# A nanobody against the RelE toxin, mutation by mutation

The binding site on this target, the addiction module toxin RelE from the Patescibacteria group, mixes aromatic rings with charges of both signs and exposed loop backbone. A binder has to cover the rings without stranding polar groups that would otherwise be satisfied by water. Here the binder is a 124-residue nanobody. All structures and binding outcomes below are computed predictions, and none has been measured.

Target sequence: MYHKHYTKRFQKSFKKVIRSGKIKREEVEFVINILASGDKLAPNYQDHPLHGRFDGFRECHVKGDLLLMYYIKNQELVLVLFDIGTHSELF

Starting nanobody: QVQLQESGGGLVQAGGSLRLSCAASGRGSNFNIMGWFRQAPGKEREFVAAVILEVDDTYYADSVKGRFTISRDNAKNTVFLQMNSLKPEDTAVYYCAGSYDYSTRFYLSKFGYWGKGTQVTVSS

A model of the two together, with the target as the first chain:
């Protein structure tokens, strides 16, 4: 069980994504709530670690080409929501 | 071109406090991570503290948690290390470091930019 930290970077990108109509707020929050509970996402979300410049971060596919980028502070029990967007927007 | 400059080191008695500063300047000084490492004589350089600047997320080595605090000014070009309850084992050269990566893993190899270091000596 993790406390959710919605970073300002994430919030800005989230507003853009919701306005674009690509996804509904509840669809993103569904994924976030599973992560915050400590449960595994279903395989179709393709949740996996990042490497290189984002070592220690993770990403998952929320819907279509939309990625959620996040990391977990295990000792503090915090889920940090870092950014959301397409691959080209994030990388 | 990028320069990191530490200040604030010195001699202090055990139980005392010091505040280190690190100013980043020059072209390309917009790091994503800034942090502090230290090296005691005969030992390897070790992680002390770091901040992921865009989100103000801070990390500490277990040996300094609760005693040291990393922070930064509003301009984002200077980071500080407030060191309280200092112990003789904190004696080391303290190095400021910068990275353009967004890592939550603070290995030496993740940091490409280093200051020259500032000596901290804690007497018993």
């Amino acid at each position: 069980m993790y406390h959710k930290h919605y970073t300002k970077r994430f919030q800005k990108s989230f507003k853009k994504v919701i306005r674009s109509g690509k996804i509904k707020r509840e669809e993103v929050e569904f994924v976030i709530n599973i992560l915050a509970s400590g449960d595994k996402l279903a395989p179709n979300y393709q949740d996996h670690p990042l490497h290189g410049r984002f070592d220690g971060f993770r990403e998952c596919h929320v819907k279509g080409d939309l990625l959620l980028m996040y990391y977990i502070k295990n000792q503090e029990l915090v889920l940090v929501l870092f950014d959301i967007g397409t691959h080209s927007e994030l990388f | 071109q990028v320069q990191l400059q530490e200040s604030g080191g010195g001699l202090v008695q055990a139980g005392g406090s010091l505040r280190l500063s690190c100013a980043a300047s020059g072209r390309g000084s917009n790091f994503n991570i800034m942090g502090w490492f230290r090296q005691a004589p005969g030992k390897e350089r070790e992680f002390v503290a770091a901040v992921i600047l865009e989100v103000d997320d801070t990390y500490y080595a277990d040996s300094v948690k609760g005693r040291f605090t990393i922070s930064r000014d509003n301009a984002k070009n200077t980071v500080f290390l407030q060191m309280n309850s200092l112990k003789p084992e904190d004696t080391a050269v303290y190095y400021c470091a910068g990275s353009y990566d967004y890592s939550t893993r603070f290995y030496l190899s993740k940091f490409g930019y280093w200051g020259k270091g500032t000596q901290v000596t804690v007497s018993s």

Numbering runs sequentially along each chain, not by an antibody scheme. Every mutation is in the nanobody, and each variant is compared with the template, the best design up to that point.

## Lysine 110 to histidine

Lys110, in CDR3, forms a salt bridge with the target's Asp55 and a hydrogen bond to its Gly52 backbone. Histidine here appears inconsequential for predicted binding, so the template stays. His110 lies against Asp55 but makes neither polar bond, which suggests those bonds contribute little.

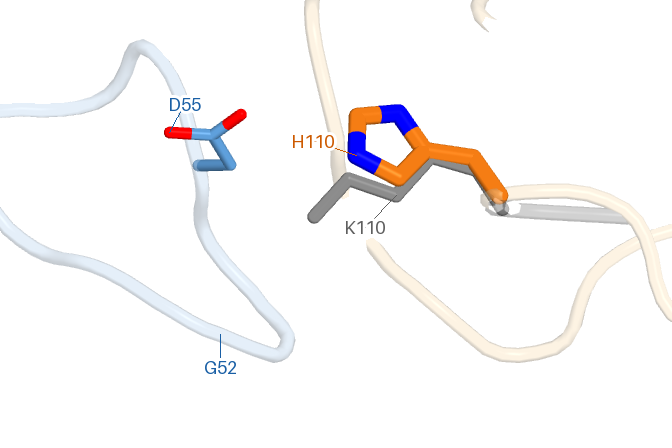
Lysine 110 to histidine beside target Gly52 and Asp55, with the old side chain gray, the new one orange and target residues blue. Dashes in these pictures mark polar contacts in a single prediction; the text follows the consensus of the predictions, so the two can differ.

## Aspartate 101 to tyrosine and tyrosine 102 to isoleucine

In CDR3, Asp101 pairs with the target's Arg53. Tyr102 hydrogen-bonds to target Arg9, bonds backbone to backbone with Arg53, and rests on Phe54, Phe57 and Phe82. The prediction for this pair is much weaker binding, and it is dropped. No reliable pose emerges. Losing a salt bridge or shortening the side chain on the phenylalanines could each be responsible.

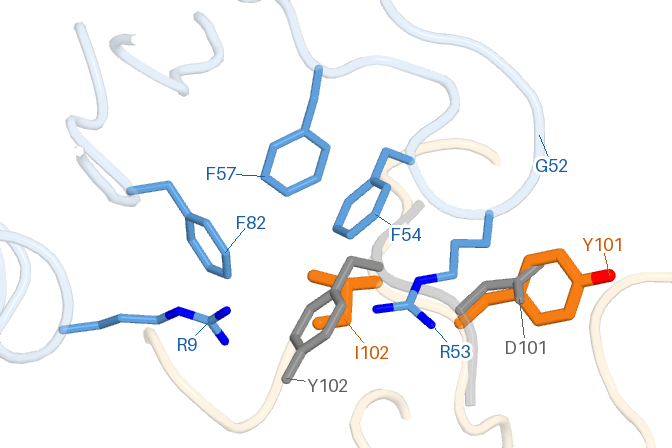
Aspartate 101 to tyrosine and tyrosine 102 to isoleucine, with target Arg9, Arg53, Phe54, Phe57 and Phe82.

## Aspartate 57 to serine

Asp57, in CDR2, sits against two target strand residues, hydrogen-bonding to Tyr71 and forming a salt bridge with Lys73. If you put serine here, predicted binding goes down, so aspartate stays. The complex cannot be modelled with confidence; presumably a small, neutral hydroxyl cannot replace the carboxylate.

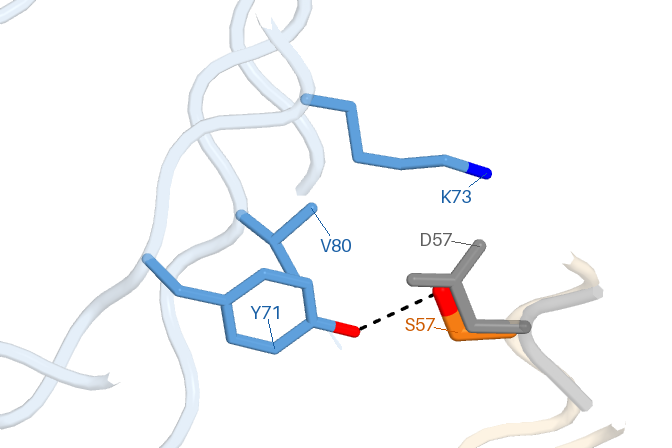
Aspartate 57 to serine, with target Tyr71, Lys73 and Val80.

## Threonine 58 to tryptophan and tyrosine 100 to aspartate

Thr58 in CDR2 and Tyr100 in CDR3 make backbone hydrogen bonds to the target's Lys73 and Arg53, respectively. In this variant the modelled hold on the target is essentially unchanged, and neither mutation is kept. Asp100 preserves its bond, while Trp58 only grazes Lys73. Neither side chain seems important, although opposing effects could cancel.

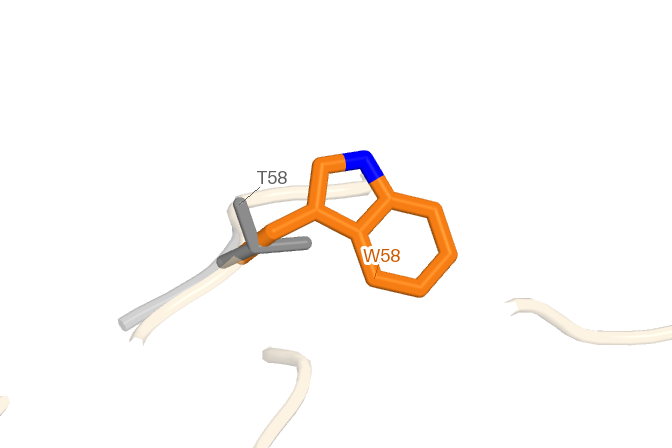
Threonine 58 to tryptophan, with no target residue near enough to draw.

## Serine 103 to arginine and lysine 110 to arginine

Both CDR3 residues meet the target's Asp55, Ser103 at its backbone and Lys110 at its carboxylate; Lys110 also reaches Gly52. The thing to know about the two arginines is that they greatly weaken the predicted interaction, and they are discarded. The pose becomes uncertain. Crowding at the snug position 103 is plausible, but the mutations are not separated.

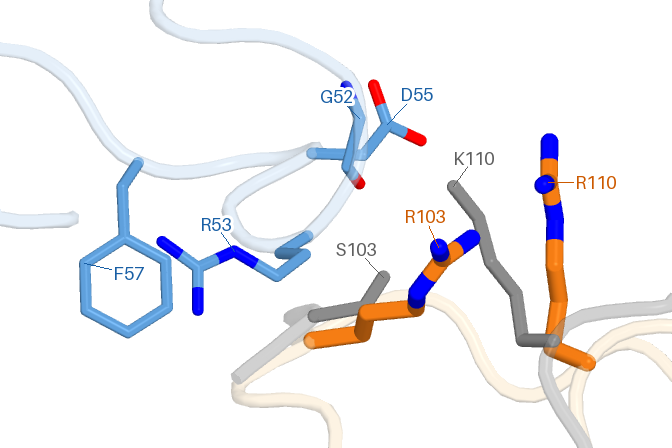
Serine 103 and lysine 110 each to arginine, with target Gly52, Arg53, Asp55 and Phe57.

## Aspartate 57 to asparagine

Asparagine offers nearly the same shape as the aspartate that engages the target's Tyr71 and Lys73, without its charge. Predicted affinity falls sharply, and the template is retained. There is no dependable pose to inspect, but so conservative a swap points to the negative charge as an important ingredient.

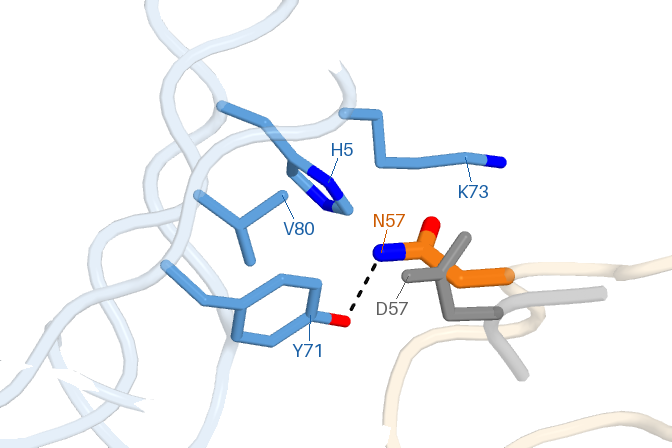
Aspartate 57 to asparagine, with target His5, Tyr71, Lys73 and Val80.

## Tyrosine 102 to arginine and tyrosine 107 to threonine

Tyr102 covers the target's three phenylalanines and bonds to Arg9 and Arg53, whereas Tyr107, also in CDR3, merely brushes Asp55. Together the mutations appear beneficial to predicted binding, and this becomes the template.

Arg102 keeps the phenylalanine packing and the backbone bond to Arg53, and adds a hydrogen bond to the target's Leu90 backbone. Thr107 makes no lasting contact. CDR2 also engages more fully, with Ile52 on target Tyr71, Glu54 on Phe82 and Val55 on Arg9. Arginine can lie along aromatic rings while donating hydrogen bonds at its tip, which may offset the like charge of nearby Arg9. This variant alone cannot divide the credit.

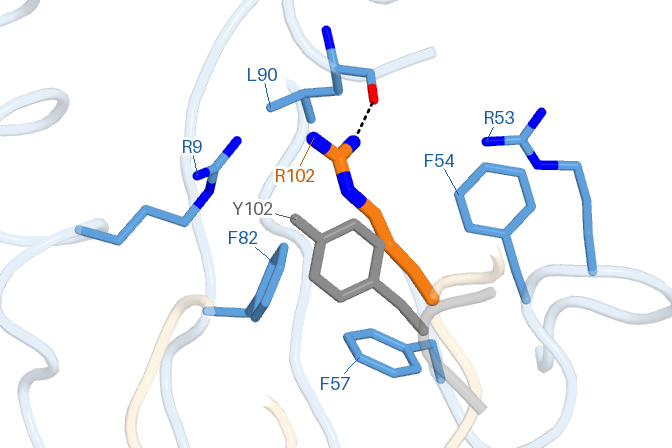
Tyrosine 102 to arginine, with target Arg9, Arg53, Phe54, Phe57, Phe82 and Leu90.

## Aspartate 57 to isoleucine

In the new template, Asp57 still bonds to the target's Tyr71 and Lys73. With isoleucine, the computed verdict is far weaker binding, and the mutation is rejected. No trustworthy pose results. A branched hydrocarbon can make neither polar bond, and packing apparently does not compensate.

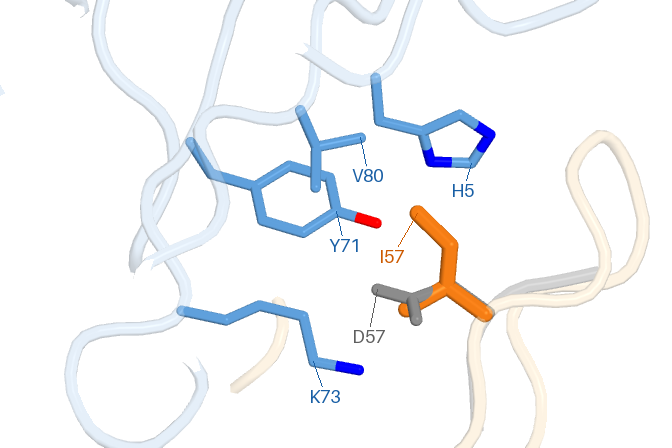
Aspartate 57 to isoleucine, laid onto the template's pose, with target His5, Tyr71, Lys73 and Val80.

## Aspartate 101 to tryptophan and arginine 102 to tyrosine

In this template Asp101 simply rests against the target's Arg53, while Arg102 spans the phenylalanines to Leu90. Make both mutations and predicted binding drops, so neither is adopted. Trp101 packs against Gly52 and Arg53, Tyr102 regains its bond to Arg9, and the nanobody's Lys110 recovers its salt bridge with Asp55. However, the Leu90 bond and the recently gained CDR2 packing disappear, and those losses may outweigh the gains.

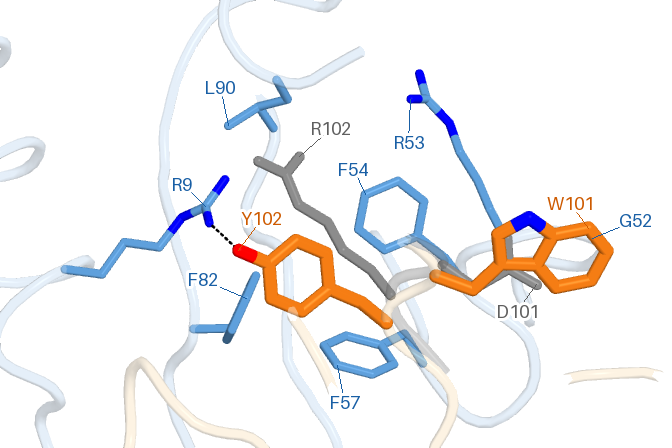
Aspartate 101 to tryptophan and arginine 102 to tyrosine, with target Gly52, Arg53, Leu90 and neighboring phenylalanines.

## Tyrosine 100 to glutamate

Tyr100 now makes only glancing contact with the target's Arg53. The glutamate variant's predicted hold is about the same, and the template stands. Glu100 finds no steady partner, consistent with a side chain that lies outside the interface.

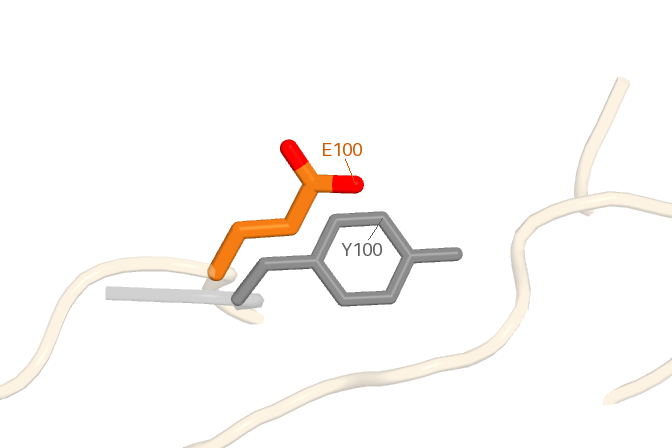
Tyrosine 100 to glutamate, with no target residue close enough to show.

## Serine 103 to threonine

Ser103 hydrogen-bonds to the backbone of the target's Asp55. Threonine strengthens the predicted interaction and is carried forward. It makes the same bond, so the contacts do not explain the gain. Its extra methyl group may steady the loop or fill a little space.

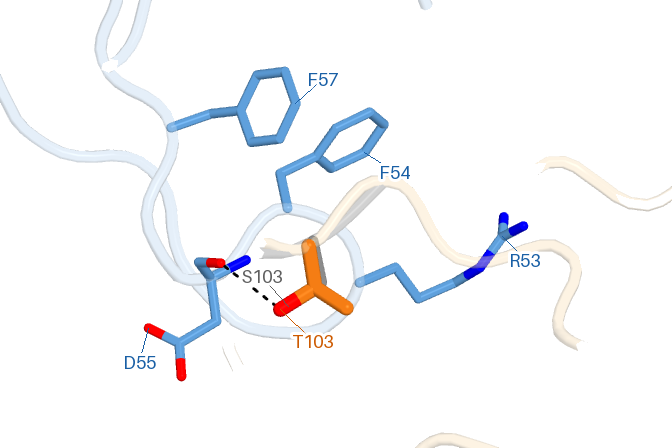
Serine 103 to threonine, with target Arg53, Phe54, Asp55 and Phe57.

## Aspartate 101 to alanine

In the current template, Asp101 both touches the target's Arg53 and forms a salt bridge with it. Predicted affinity goes down with alanine, so aspartate remains. Ala101 still touches Arg53, but the bridge is gone, as is the bond from the nanobody's Lys110 to target Gly52. The charge probably helps, even though the bridge comes and goes between models.

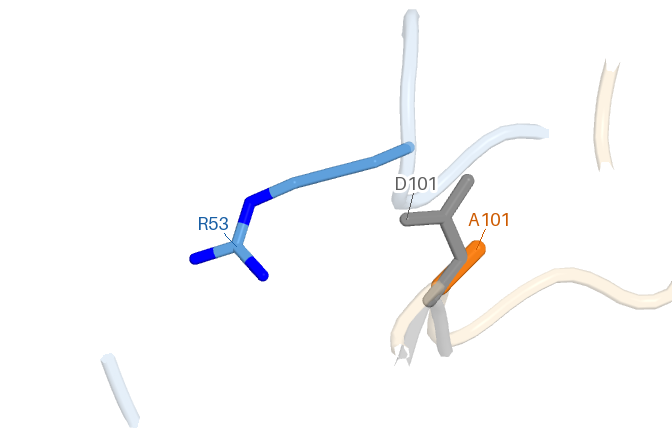
Aspartate 101 to alanine, beside target Arg53.

## Isoleucine 52 to glutamate

Ile52, in CDR2, leans on the ring of the target's Tyr71. Glutamate appears severely detrimental to predicted binding and is not kept. The model settles on no convincing pose. Burying a carboxylate in place of a hydrophobic contact is likely costly, and it could also disturb the loop.

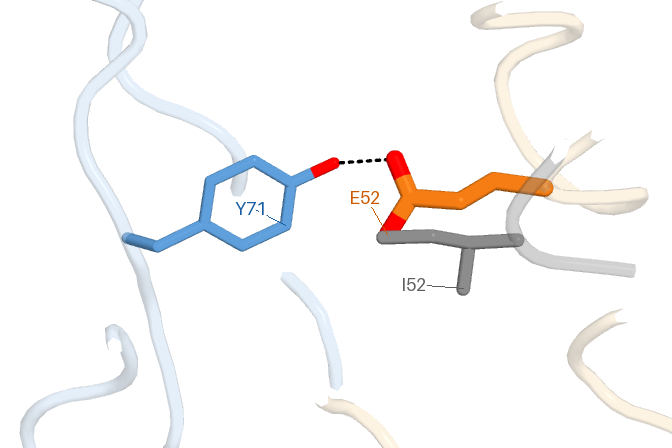
Isoleucine 52 to glutamate, beside target Tyr71.

## Arginine 102 to phenylalanine

Arg102 lies across the target's phenylalanines, near Arg9, and bonds to the backbones of Arg53 and Leu90. For phenylalanine the prediction is weaker binding, leaving the template in place. Phe102 keeps the aromatic packing and the Arg53 bond but cannot bond to Leu90, and the nanobody's Glu54 and Val55 lose their packing on Phe82 and Arg9. Covering the rings seems to be only part of this position's job.

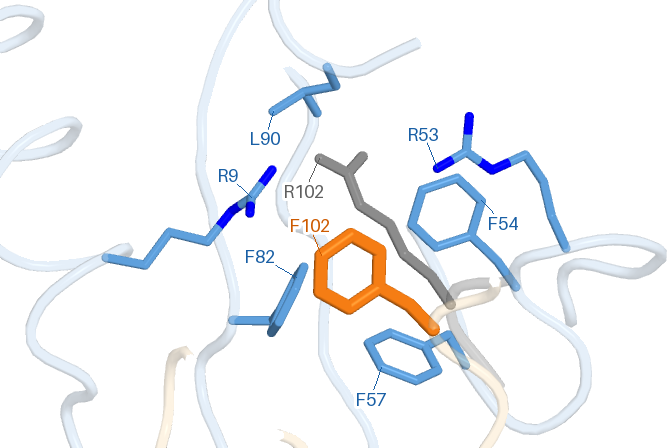
Arginine 102 to phenylalanine, with target Arg9, Phe54, Phe57, Phe82 and Leu90.

## Tyrosine 59 to tryptophan

Tyr59, in CDR2, lies against the target's Lys73. If you substitute tryptophan, predicted binding rises greatly, and this becomes the template. Trp59 covers Tyr71 as well as Lys73, and the nanobody's framework Lys65 gains a salt bridge with target Glu76. The larger indole probably suits the surface formed by an aromatic ring and a lysine's hydrocarbon chain.

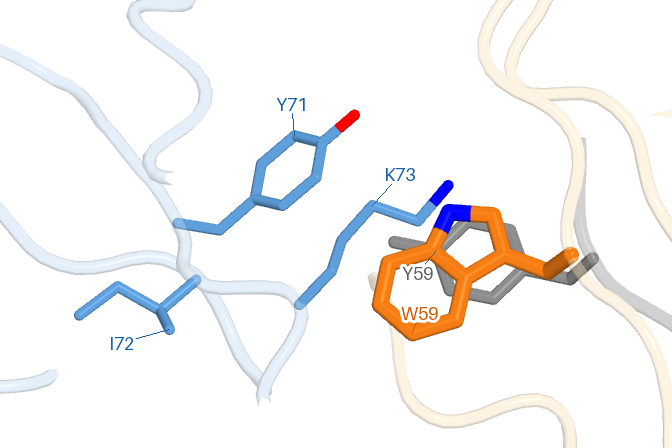
Tyrosine 59 to tryptophan, with target Tyr71, Ile72 and Lys73.

## Arginine 102 to aspartate

This mutation reverses the charge near the target's Arg9, where Arg102 covers the phenylalanines and reaches Leu90. The variant's modelled hold is weaker, so arginine stays. Asp102 forms no salt bridge with Arg9 and loses Phe57 and Leu90. The nanobody's Glu54 and Val55 again lose packing, and Tyr100 loses its backbone bond to Arg53. Reach seems to matter more here than charge complementarity.

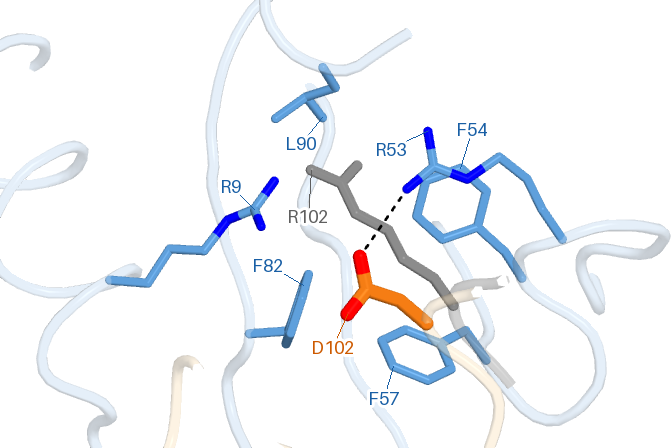
Arginine 102 to aspartate, with target Arg9, Phe54, Phe57, Phe82 and Leu90.

## Aspartate 57 to glutamate

Glutamate keeps the charge with which Asp57 meets the target's Tyr71 and Lys73, and adds one methylene. It greatly weakens the predicted interaction and is set aside. Glu57 retains the Lys73 salt bridge but leaves Tyr71, instead bonding to target His5 and touching Val80. Taken with the neutral replacements, this suggests the position needs both the charge and the short length of aspartate.

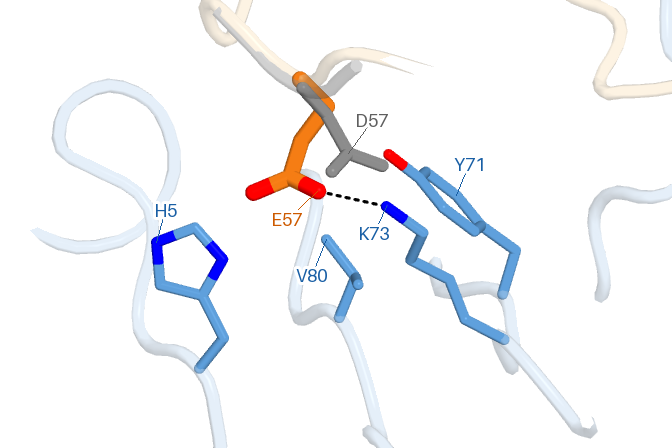
Aspartate 57 to glutamate, with target His5, Tyr71, Lys73 and Val80.

## Arginine 102 to tyrosine

Here the starting tyrosine returns on its own, replacing the arginine that links the target's phenylalanines to Leu90. Predicted affinity declines, and the template is kept. Tyr102 bonds to Arg9 and covers the rings, but the Leu90 bond is lost, along with the packing of the nanobody's Glu54 on Phe82. This supports arginine as a contributor to the earlier paired gain, perhaps through the Leu90 bond that tyrosine, phenylalanine and aspartate all lack.

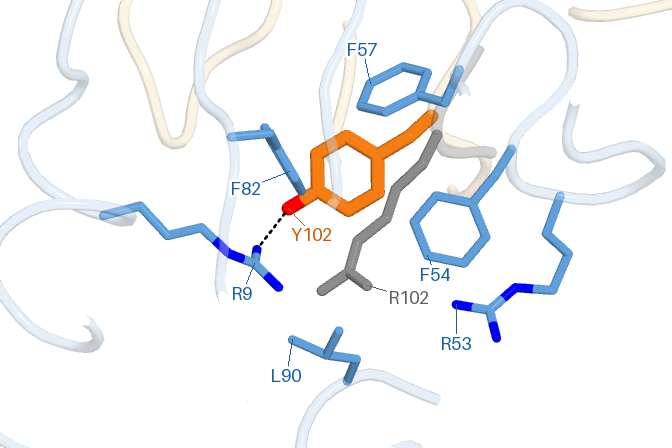
Arginine 102 to tyrosine, with target Arg9, Phe54, Phe57, Phe82 and Leu90.

## What this target wants from a binder

The best design overall carries tyrosine 59 to tryptophan, tyrosine 102 to arginine, serine 103 to threonine and tyrosine 107 to threonine. It is predicted to bind far better than the start, with a confidently modelled interface.

Final nanobody: QVQLQESGGGLVQAGGSLRLSCAASGRGSNFNIMGWFRQAPGKEREFVAAVILEVDDTWYADSVKGRFTISRDNAKNTVFLQMNSLKPEDTAVYYCAGSYDRTTRFTLSKFGYWGKGTQVTVSS

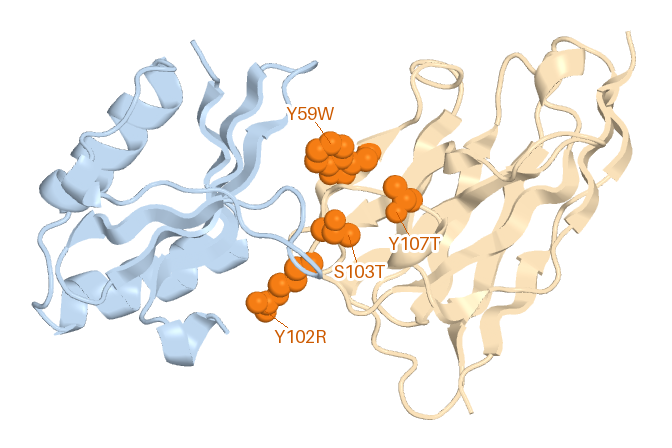
The final complex, with the target pale blue, the nanobody pale orange and the mutated side chains as orange spheres.

Against the target's Tyr71 and Lys73, the predictions favor a short carboxylate at nanobody position 57, a broad aromatic at 59 and a hydrophobic residue at 52. Over the target's phenylalanines, they favor arginine at 102, which both packs and reaches the Leu90 backbone. Along the target's Arg53 to Asp55 loop, they favor aspartate at 101 and threonine at 103, with the backbones of 102 and 104 bonding directly to the target's.

Positions 100 and 110 tolerate some change, 58 may too, and the effect of Thr107 alone is unknown. The predictions argue against neutralizing or lengthening Asp57, putting an acid at 52, removing the carboxylate at 101, trading Arg102 for an aromatic or an acid, and placing arginines at 103 and 110 together.